The target is a BLUF domain-containing protein from Vibrio.

Target sequence: MKFILYRSHATLGSIDINTLLKAAIEKNAKLNITGFLISHSGGFIQYIEGENHVIDELYKVIASDTRHSNVTTLLESELTQRMYQEWEMGHVFIEDDSIIDMLQHSDGLQWFDYLKQRTLFLYPHDFIKQHSQA

Starting antibody Fv (H: marks heavy-chain residues, L: light-chain residues and no prefix the target's, each chain numbered sequentially): VH: QVQLKESGPGLVAPSQSLSITCTVSGFSLTRNVIHWVRQPPGKGLEWLGIIAPSGRKEYDSALMSRLSISKDNSKSQVFLKMNSLQSTDTAMYYCASSSPELGPAMDYWGQGTLVTVSA VL: DVLMTQTPLSLPVSLGDQASISCRSSQIVTLNGRENFLEWYLQKPGQSPKLLIYKASNRFSGVPDRFSGSGSGTDFTLKISGVEAEDLGVYYCFQSLHTPYTFGGGTQLEIK

Predicted complex (target, then binder):
Amino acid sequence: MKFILYRSHATLGSIDINTLLKAAIEKNAKLNITGFLISHSGGFIQYIEGENHVIDELYKVIASDTRHSNVTTLLESELTQRMYQEWEMGHVFIEDDSIIDMLQHSDGLQWFDYLKQRTLFLYPHDFIKQHSQA
Amino acid sequence: QVQLKESGPGLVAPSQSLSITCTVSGFSLTRNVIHWVRQPPGKGLEWLGIIAPSGRKEYDSALMSRLSISKDNSKSQVFLKMNSLQSTDTAMYYCASSSPELGPAMDYWGQGTLVTVSA
Amino acid sequence: DVLMTQTPLSLPVSLGDQASISCRSSQIVTLNGRENFLEWYLQKPGQSPKLLIYKASNRFSGVPDRFSGSGSGTDFTLKISGVEAEDLGVYYCFQSLHTPYTFGGGTQLEIK
């Protein structure tokens, strides 16, 4: 198994995060992918884990998608077991841009260490479903 | 009402395995983190590990080769397994919950279950 | 691992006194200079621990106003103004930023 942690900049105006999450959950369930999405004022940070060939093919598609810009790999590594096995797509919103600014000067391991702490105590996706119907 | 209850074997022989079940109610294991904590008789608290809603697990570094934490969300149960028991593993064992609103703070605790490791 | 050092180990008081307990961590337990990952617990004799303070300074629901927490970085303090008999027991600080999470060694609050 492997994971890829990557960042992107949104190329569209405002994106409906609930629609994005629903699509990601359906896709990840079909591909046996688990992970999380971080949204912030400047774009997205995403972690995906699964079978090597599935992750590699998906990342090629993500990197070629014109809806994203500046897709940058932050960290990529082998896994012996899943880290987020119960999340097809977890979601975190980071309100404090100073944390994002600080992490811009950090390597992928520092990003990964920070994000592991942030995702440990977060809501699972099924609560986003309940709130998105408003 | 939030409740946690540990159920364990009581007395266990050295070199064998310990299995403890934490049964929870009043919250979902898809929302709350469960910690395992132990306390040897007359001593302080020792954090053993956690299992998160995401499926993430973290363990005490000295014990991680002998510890396993798992859960069954549908049964509202969390399981602690410890292998290769020694007399120094004699302790009161607790499970405790953390809700997303409080972060890692352990707001509710079980009553504990005493495990004695003796020949 | 983060070492948590509590002082004093034993704190004899008279009822109505102020009590002060110190907790020091071997590493910073404040994230981004803003969030303190430091909790305080009270364990009364024969009981499970109970949460008193989270994020260094926030009282948990039902905790009396006489309990206050302060500090950041590596230095934290729990104060009890006007100690009551129900406050007796062992107080533990707990850091929850760096896995493995770690407790302090405990401070026993007892009557003179």
């Amino acid at each position: 198994m492997k994971f890829i942690l990557y960042r992107s900049h949104a190329t569209l105006g405002s994106i409906d995060i609930n629609t994005l999450l629903k699509a990601a959950i359906e896709k990840n369930a079909k591909l046996n992918i688990t992970g999380f999405l971080i949204s912030h004022s400047g774009g997205f940070i995403q972690y995906i884990e699964g079978e090597n060939h599935v992750i590699d093919e998906l990342y090629k598609v993500i990197a070629s998608d014109t809806r994203h810009s500046n897709v940058t790999t932050l960290l990529e590594s082998e896994l012996t077991q899943r880290m987020y096995q119960e999340w097809e797509m977890g979601h975190v919103f980071i309100e404090d841009d100073s944390i994002i600014d600080m992490l811009q000067h950090s390597d992928g391991l520092q990003w990964f260490d920070y994000l592991k702490q942030r995702t440990l105590f977060l809501y699972p996706h099924d609560f986003i479903k309940q709130h998105s119907q408003a | 009402q939030v409740q946690l209850k540990e159920s364990g074997p009581g007395l266990v022989a050295p070199s064998q395995s310990l299995s403890i079940t934490c049964t929870v109610s009043g919250f979902s294991l898809t929302r709350n983190v469960i910690h395992w904590v132990r306390q040897p008789p007359g001593k302080g608290l020792e954090w053993l590990g956690i299992i998160a809603p995401s499926g993430r697990k973290e363990y005490d570094s000295a014990l991680m080769s002998r510890l396993s934490i798992s859960k069954d969300n549908s049964k509202s149960q969390v399981f602690l397994k410890m292998n290769s028991l020694q007399s120094t593993d004699t302790a009161m064992y607790y499970c405790a919950s953390s809700s997303p609103e409080l972060g890692p703070a352990m707001d509710y605790w079980g009553q504990g279950t005493l495990v004695t490791v003796s020949a | 691992d983060v070492l948590m050092t509590q002082t004093p180990l034993s704190l004899p008081v008279s009822l109505g006194d102020q009590a002060s307990i110190s907790c020091r961590s071997s590493q910073i337990v404040t994230l981004n200079g803003r969030e303190n990952f430091l909790e305080w617990y009270l364990q009364k004799p024969g009981q499970s621990p109970k949460l008193l303070i989270y994020k260094a300074s926030n009282r948990f629901s039902g905790v009396p106003d006489r309990f206050s927490g302060s500090g950041s970085g590596t230095d934290f303090t729990l104060k009890i103004s006007g100690v009551e008999a129900e406050d007796l027991g062992v107080y533990y600080c707990f850091q929850s930023l760096h896995t493995p999470y770690t407790f302090g060694g405990g401070t026993q609050l007892e009557i003179k």

All structures and binding outcomes here were predicted by computation, and none was measured.

## Trial 1: H:R31Y + L:H98K

H:R31 in CDR-H1 packed against Y123 and hydrogen-bonded to it, while L:H98 in CDR-L3 had no consistent contact. Carrying H:R31Y + L:H98K, the binder was predicted to be stronger than the starting design, and it became the running best.

H:Y31 found no stable partner, and L:K98 only grazed Q117. A hydrogen bond to Q117 appeared at L:T99 as the one from the L:S96 backbone disappeared. These contacts did not explain the gain, and neither substitution could be credited alone.

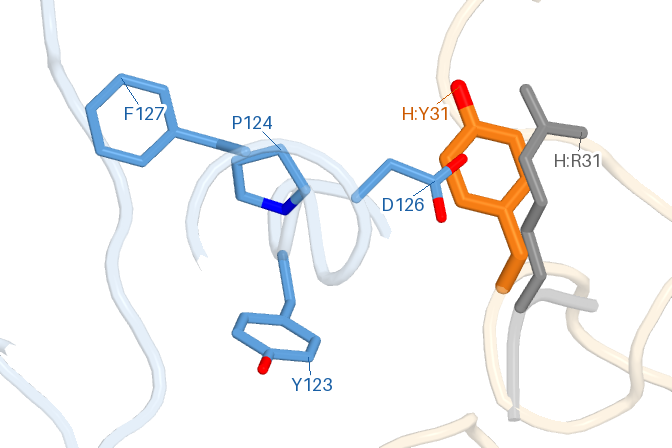
H:R31Y near Y123, P124, D126 and F127, with the old side chain gray, the new one orange and the target's residues blue. The close-ups each come from a single predicted structure, whose polar contacts are dashed; the text goes by what most predictions agree on, which may be fewer bonds.

## Trial 2: H:Y31K + H:R56P

H:Y31 had no regular partner, whereas H:R56 in CDR-H2 lay against M83, Y84 and K116. Here was the deal with H:Y31K + H:R56P: it was predicted to bind far worse, and was dropped.

The variant could not be placed reliably on the target. Proline was the likelier culprit, since it removed a long, well-packed side chain and restricted the loop's backbone.

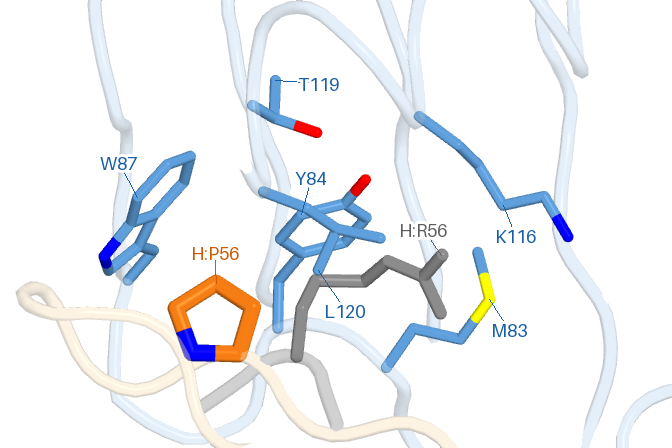
H:R56P beside M83, Y84, K116 and L120.

## Trial 3: H:P100E

H:P100 in CDR-H3 brushed F121 and Y123. The H:P100E variant showed reduced predicted binding and was not kept.

H:E100 packed against Y123, and L:N32 gained a hydrogen bond to the target's S98, so the contacts gave no clear reason. Perhaps a charge beside aromatic rings was costly in this particular pose.

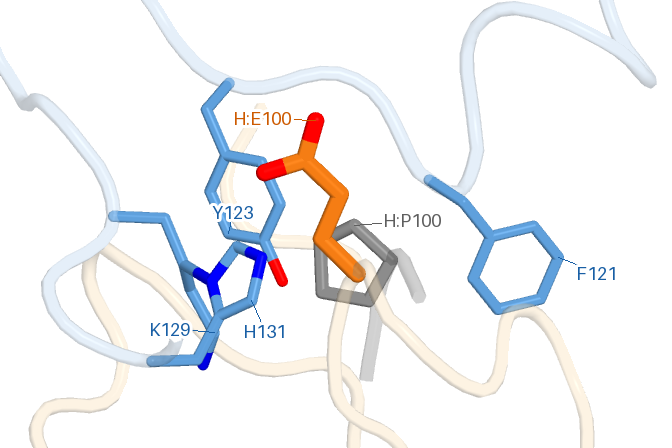
H:P100E with F121, Y123, K129 and H131.

## Trial 4: H:S54G

H:S54 in CDR-H2 rested on Y84 and W87, and its backbone hydrogen-bonded to the backbones of Q85 and E86. The H:S54G substitution sharply reduced predicted affinity, so the running best stood.

No dependable binding pose emerged. Glycine can still make backbone hydrogen bonds, but the lost side chain and extra flexibility may have loosened this particular grip on the target's loop.

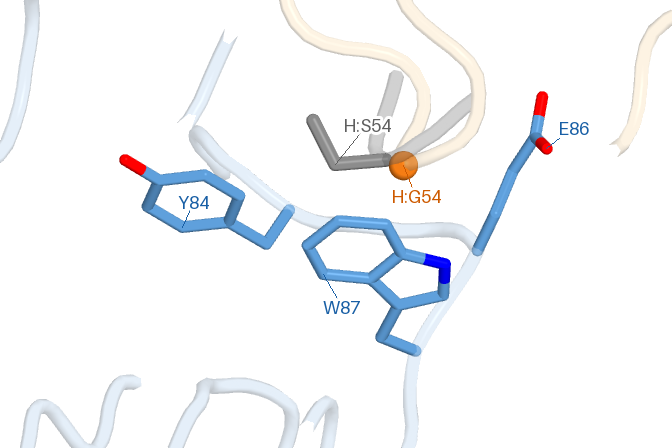
H:S54G next to Y84, E86 and W87.

## Trial 5: H:S54P + H:R56P

H:S54 paired with the Q85–E86 backbone and touched Y84 and W87, while H:R56 leaned on M83, Y84 and K116. When H:S54P + H:R56P was modeled, the complex was greatly destabilized, and the pair was discarded.

Its geometry was too uncertain to read. Proline has no backbone NH to donate, and two so close together probably distorted CDR-H2.

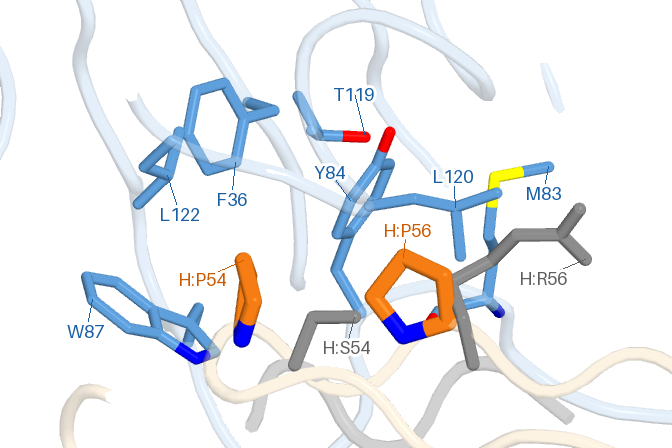
H:S54P + H:R56P among M83, Y84, W87, L120 and L122.

## Trial 6: H:G55R + H:G103V

H:G55 in CDR-H2 skimmed M83, Q85 and E86, and H:G103 in CDR-H3 skimmed F121. With H:G55R + H:G103V, the prediction was a much poorer binder than the running best, which stayed in place.

No convincing complex formed in the model. Loop glycines often allow tight turns or close approaches, so either side chain may have been too much, even with E86 nearby as a possible partner for arginine.

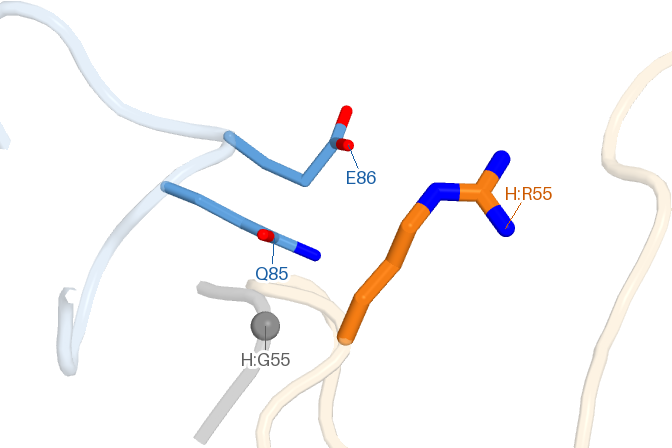
H:G55R near Q85 and E86.

## Trial 7: H:S54W + H:G55L + L:N32H

H:S54 and H:G55 faced the target's M83–W87 loop, and L:N32 in CDR-L1 lightly touched S98 and M102. Carrying H:S54W + H:G55L + L:N32H, the binder was expected to be far weaker than the running best, and was set aside.

Its position on the target was unresolved. Bulky neighbors in CDR-H2 plausibly blocked the close backbone approach, though L:N32H could have contributed.

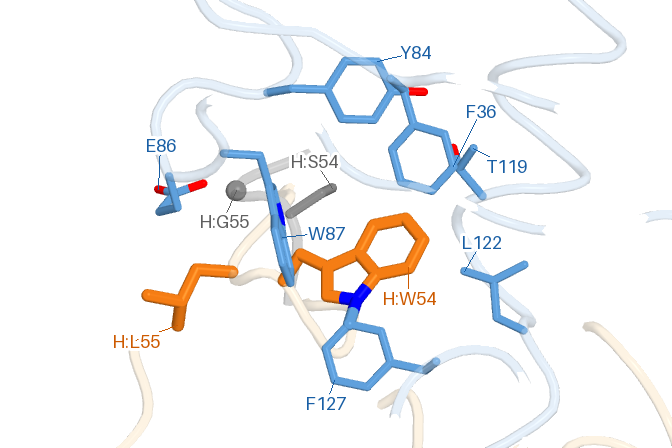
H:S54W + H:G55L with Y84, E86, W87 and L122.

## Trial 8: H:Y31M

H:Y31 still had no lasting contact with the target. The deal with H:Y31M was that it was predicted to bind about the same, so tyrosine stayed.

H:M31 reached F127. Methionine suits an aromatic neighbor, but this peripheral contact apparently added little.

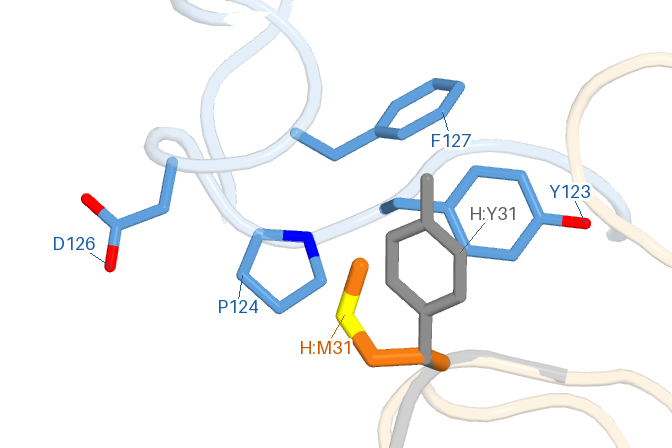
H:Y31M alongside Y123, P124, D126 and F127.

## Trial 9: H:V33I + H:S54G + H:P100E

H:V33 in CDR-H1 packed on F121, H:S54 held the Y84–W87 stretch, and H:P100 grazed F121 and Y123. The H:V33I + H:S54G + H:P100E variant showed improved predicted binding, and all three substitutions were carried forward.

The pose shifted. H:I33 covered both L120 and F121, H:G54 made a backbone-to-backbone hydrogen bond with L122, and H:E100 lay against F121. H:T30 gained Y123, H:P53 gained F121 and L:L31 gained D113. In exchange, H:A52 left L120, H:R56 left Y84, and the H:K71 salt bridge to E86 broke.

H:S54G and H:P100E had each lowered predicted binding alone, so their effect depended on context. The larger isoleucine and flexible glycine may together have seated the binder better on the hydrophobic L120–Y123 stretch. H:V33I was not tested alone, so the credit belonged to the combination.

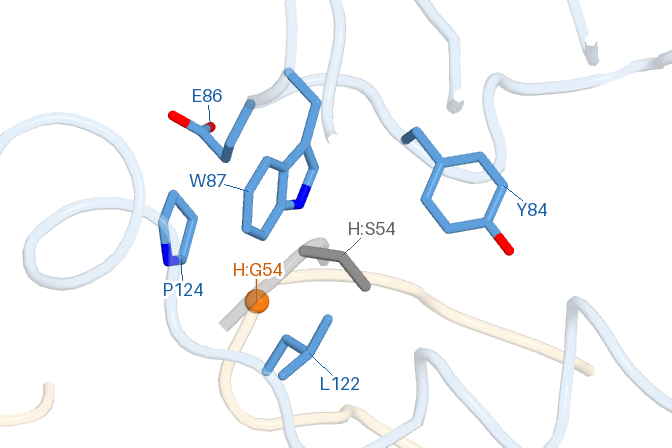
H:S54G with Y84, E86, W87, L122 and P124.

## Trial 10: H:Y31R

In the shifted pose, H:Y31 hydrogen-bonded to D126. The H:Y31R substitution enhanced predicted affinity and entered the running best, restoring the original residue.

H:R31 only brushed F121. Across the interface, L:N32 gained packing on M102, while L:R34 lost its salt bridge to D96 and hydrogen bond to the target's S98. The local contacts did not account for the improvement, which may have come from a broader resettling of the binder.

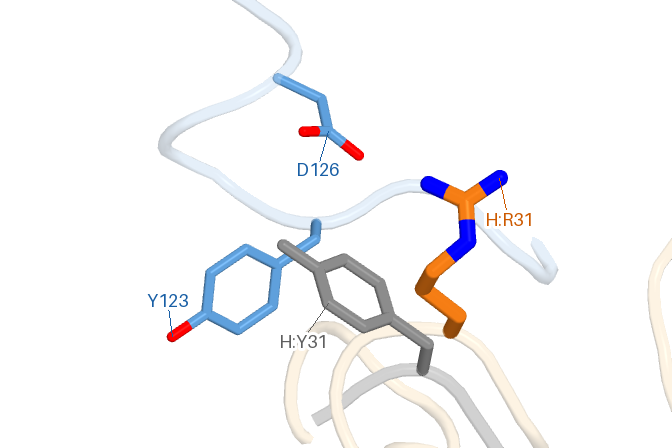
H:Y31R near Y123 and D126.

## Trial 11: H:S98N + H:S99T + L:L97E

In CDR-H3, H:S98 packed against F121 and H:S99 just reached it. L:L97 in CDR-L3 sat on D113 and Q117, with a backbone hydrogen bond to Q117. When H:S98N + H:S99T + L:L97E was modeled, the complex was severely destabilized, and nothing was kept.

No trustworthy pose was found. Glutamate beside D113 would be expected to repel it, and the larger CDR-H3 residues may also have crowded F121.

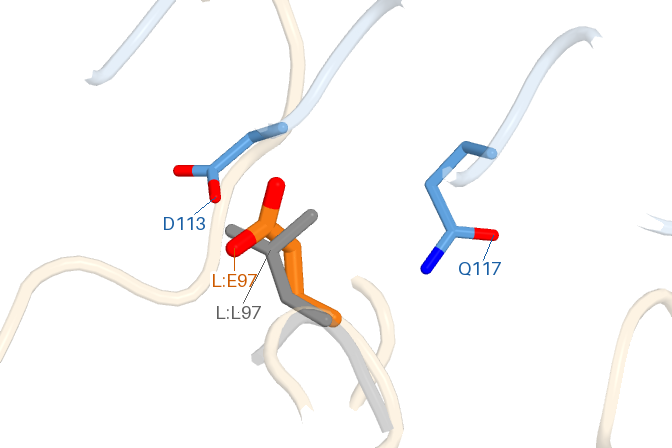
L:L97E beside D113 and Q117, with the variant overlaid on the earlier design's pose.

## Trial 12: H:P53L + H:E100G + L:L31Y

H:P53 in CDR-H2 lay on F121 and Y123, H:E100 on F121, and L:L31 in CDR-L1 on D113, Y114 and Q117. With H:P53L + H:E100G + L:L31Y, the model indicated a much poorer binder, leaving the running best unchanged.

The binder moved. H:L53 packed on W87 and L122, H:G100 hardly reached F121, and L:Y31 kept only Y114. H:G54 traded its L122 backbone bond for Q85 and E86, and H:R56 regained Y84, while H:T30 lost Y123 and H:I33 lost L120. This partial return to the earlier arrangement probably gave up too much hydrophobic packing.

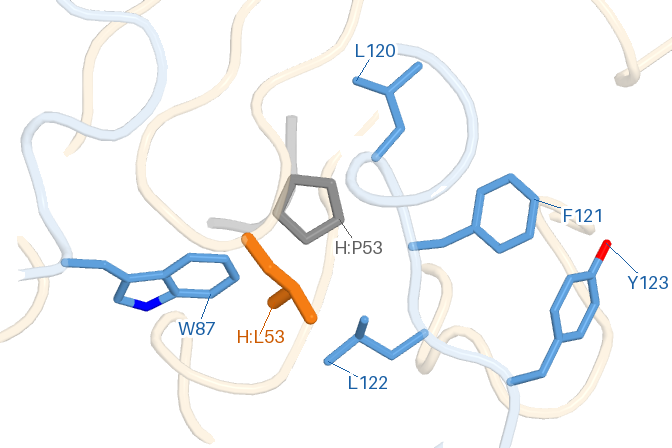
H:P53L among W87, F121, L122 and Y123.

## Trial 13: H:Y59L + H:S99M + L:L31R

H:Y59 in CDR-H2 rested on Q81, H:S99 grazed F121, and L:L31 nestled against D113, Y114 and Q117. Carrying H:Y59L + H:S99M + L:L31R, the binder was predicted to be far weaker, and it was not retained.

The model gave no clear placement. Arginine might have paired with D113, but it replaced a compact hydrophobic contact and brought positive charge near R118. Either heavy-chain substitution could also have been responsible.

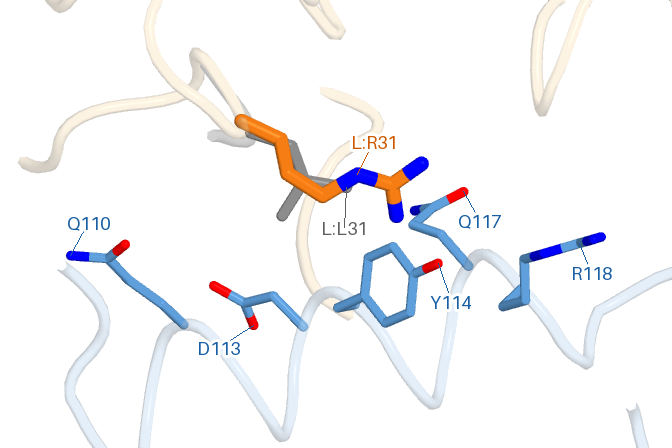
L:L31R near D113, Y114, Q117 and R118, with the variant superposed on the earlier design's pose.

## Trial 14: H:R56V + H:E100V + H:G103Y

H:R56 packed along M83, K116 and L120, hydrogen-bonding to T119 and the K116 backbone. H:E100 lay against F121, which H:G103 only skimmed. As for H:R56V + H:E100V + H:G103Y, it was predicted to bind far worse, and the running best held.

The binding geometry was left uncertain. Valine has neither arginine's reach nor its side-chain hydrogen bonds, and tyrosine may not have fitted at H:103.

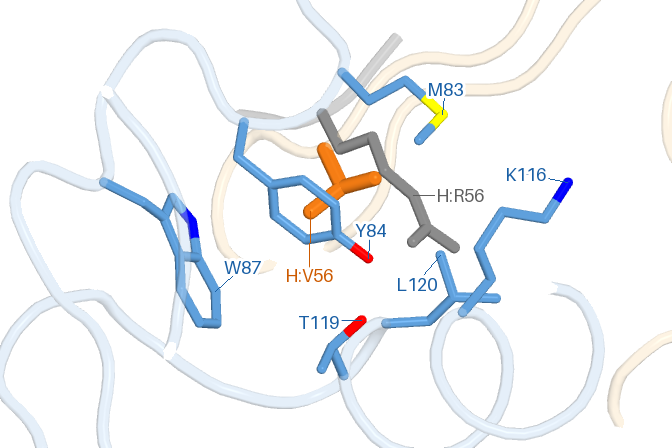
H:R56V with M83, K116, T119 and L120.

## Trial 15: H:G54M + H:R56T + L:S96T

H:G54 paired with the L122 backbone, H:R56 engaged M83, K116, T119 and L120, and the backbone of L:S96 in CDR-L3 hydrogen-bonded to Q117. The H:G54M + H:R56T + L:S96T variant showed greatly reduced predicted binding and was dropped.

It settled into no reliable pose. Methionine probably crowded the approach to L122, and threonine was likely too short to replace arginine, though the three effects could not be separated.

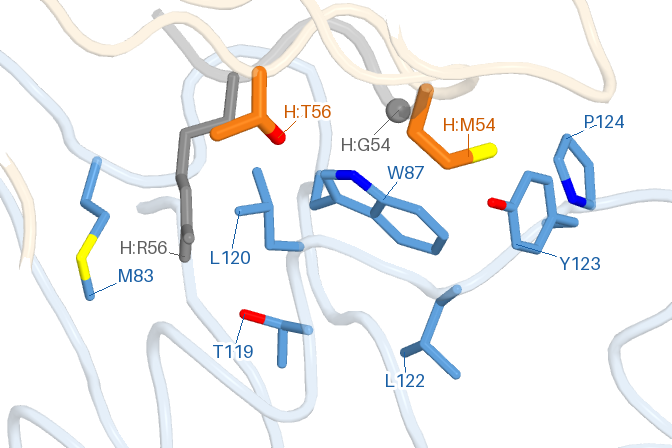
H:G54M + H:R56T among M83, W87, T119, L120 and L122.

## The best design and what the target wants

The best design came from trial 10 and differed from the start by H:V33I + H:S54G + H:P100E + L:H98K. It was predicted to bind far better than the start, with moderate confidence in the modeled interface.

Final sequence: VH: QVQLKESGPGLVAPSQSLSITCTVSGFSLTRNIIHWVRQPPGKGLEWLGIIAPGGRKEYDSALMSRLSISKDNSKSQVFLKMNSLQSTDTAMYYCASSSEELGPAMDYWGQGTLVTVSA VL: DVLMTQTPLSLPVSLGDQASISCRSSQIVTLNGRENFLEWYLQKPGQSPKLLIYKASNRFSGVPDRFSGSGSGTDFTLKISGVEAEDLGVYYCFQSLKTPYTFGGGTQLEIK

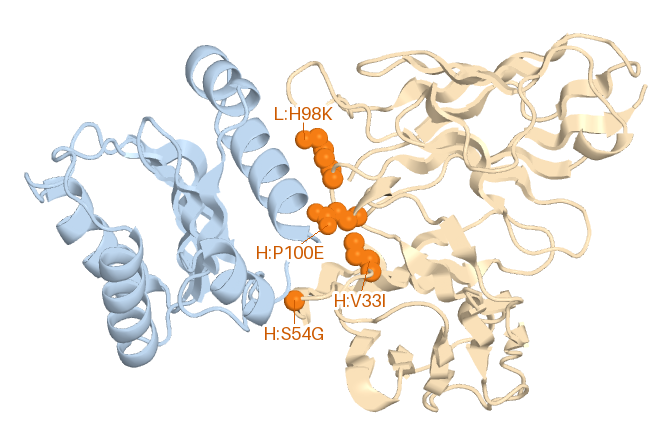
The whole final complex, with the target pale blue, the binder pale orange and side chains that differ from the start as orange spheres.

The predictions favor close packing around L120, F121 and Y123. Hydrophobic H:I33, H:P53 and H:P104 supplied it, helped by H:T30, H:S98 and H:E100. Glycine at H:54 allowed backbone pairing with L122, but was favored only alongside H:V33I + H:P100E. Position H:56 appears to need arginine's length and hydrogen bonding to span M83, K116, T119 and L120. Arginine also beat tyrosine at H:31 in the shifted pose, for unclear reasons.

On the light chain, the predictions favor leucines at L:31 and L:97 against the helix bearing D113 and Q117, with hydrogen bonds to Q117 from the L:S96 and L:L97 backbones. Positive side chains suited the nearby acids, with L:K98 bridging to D113 and L:R34 to D101.

They argue against shortening H:R56, adding proline or bulk at H:54, enlarging H:G55 or H:G103, and placing an acid beside D113. Each of those was tried only in combination, so these are cautions, not isolated effects.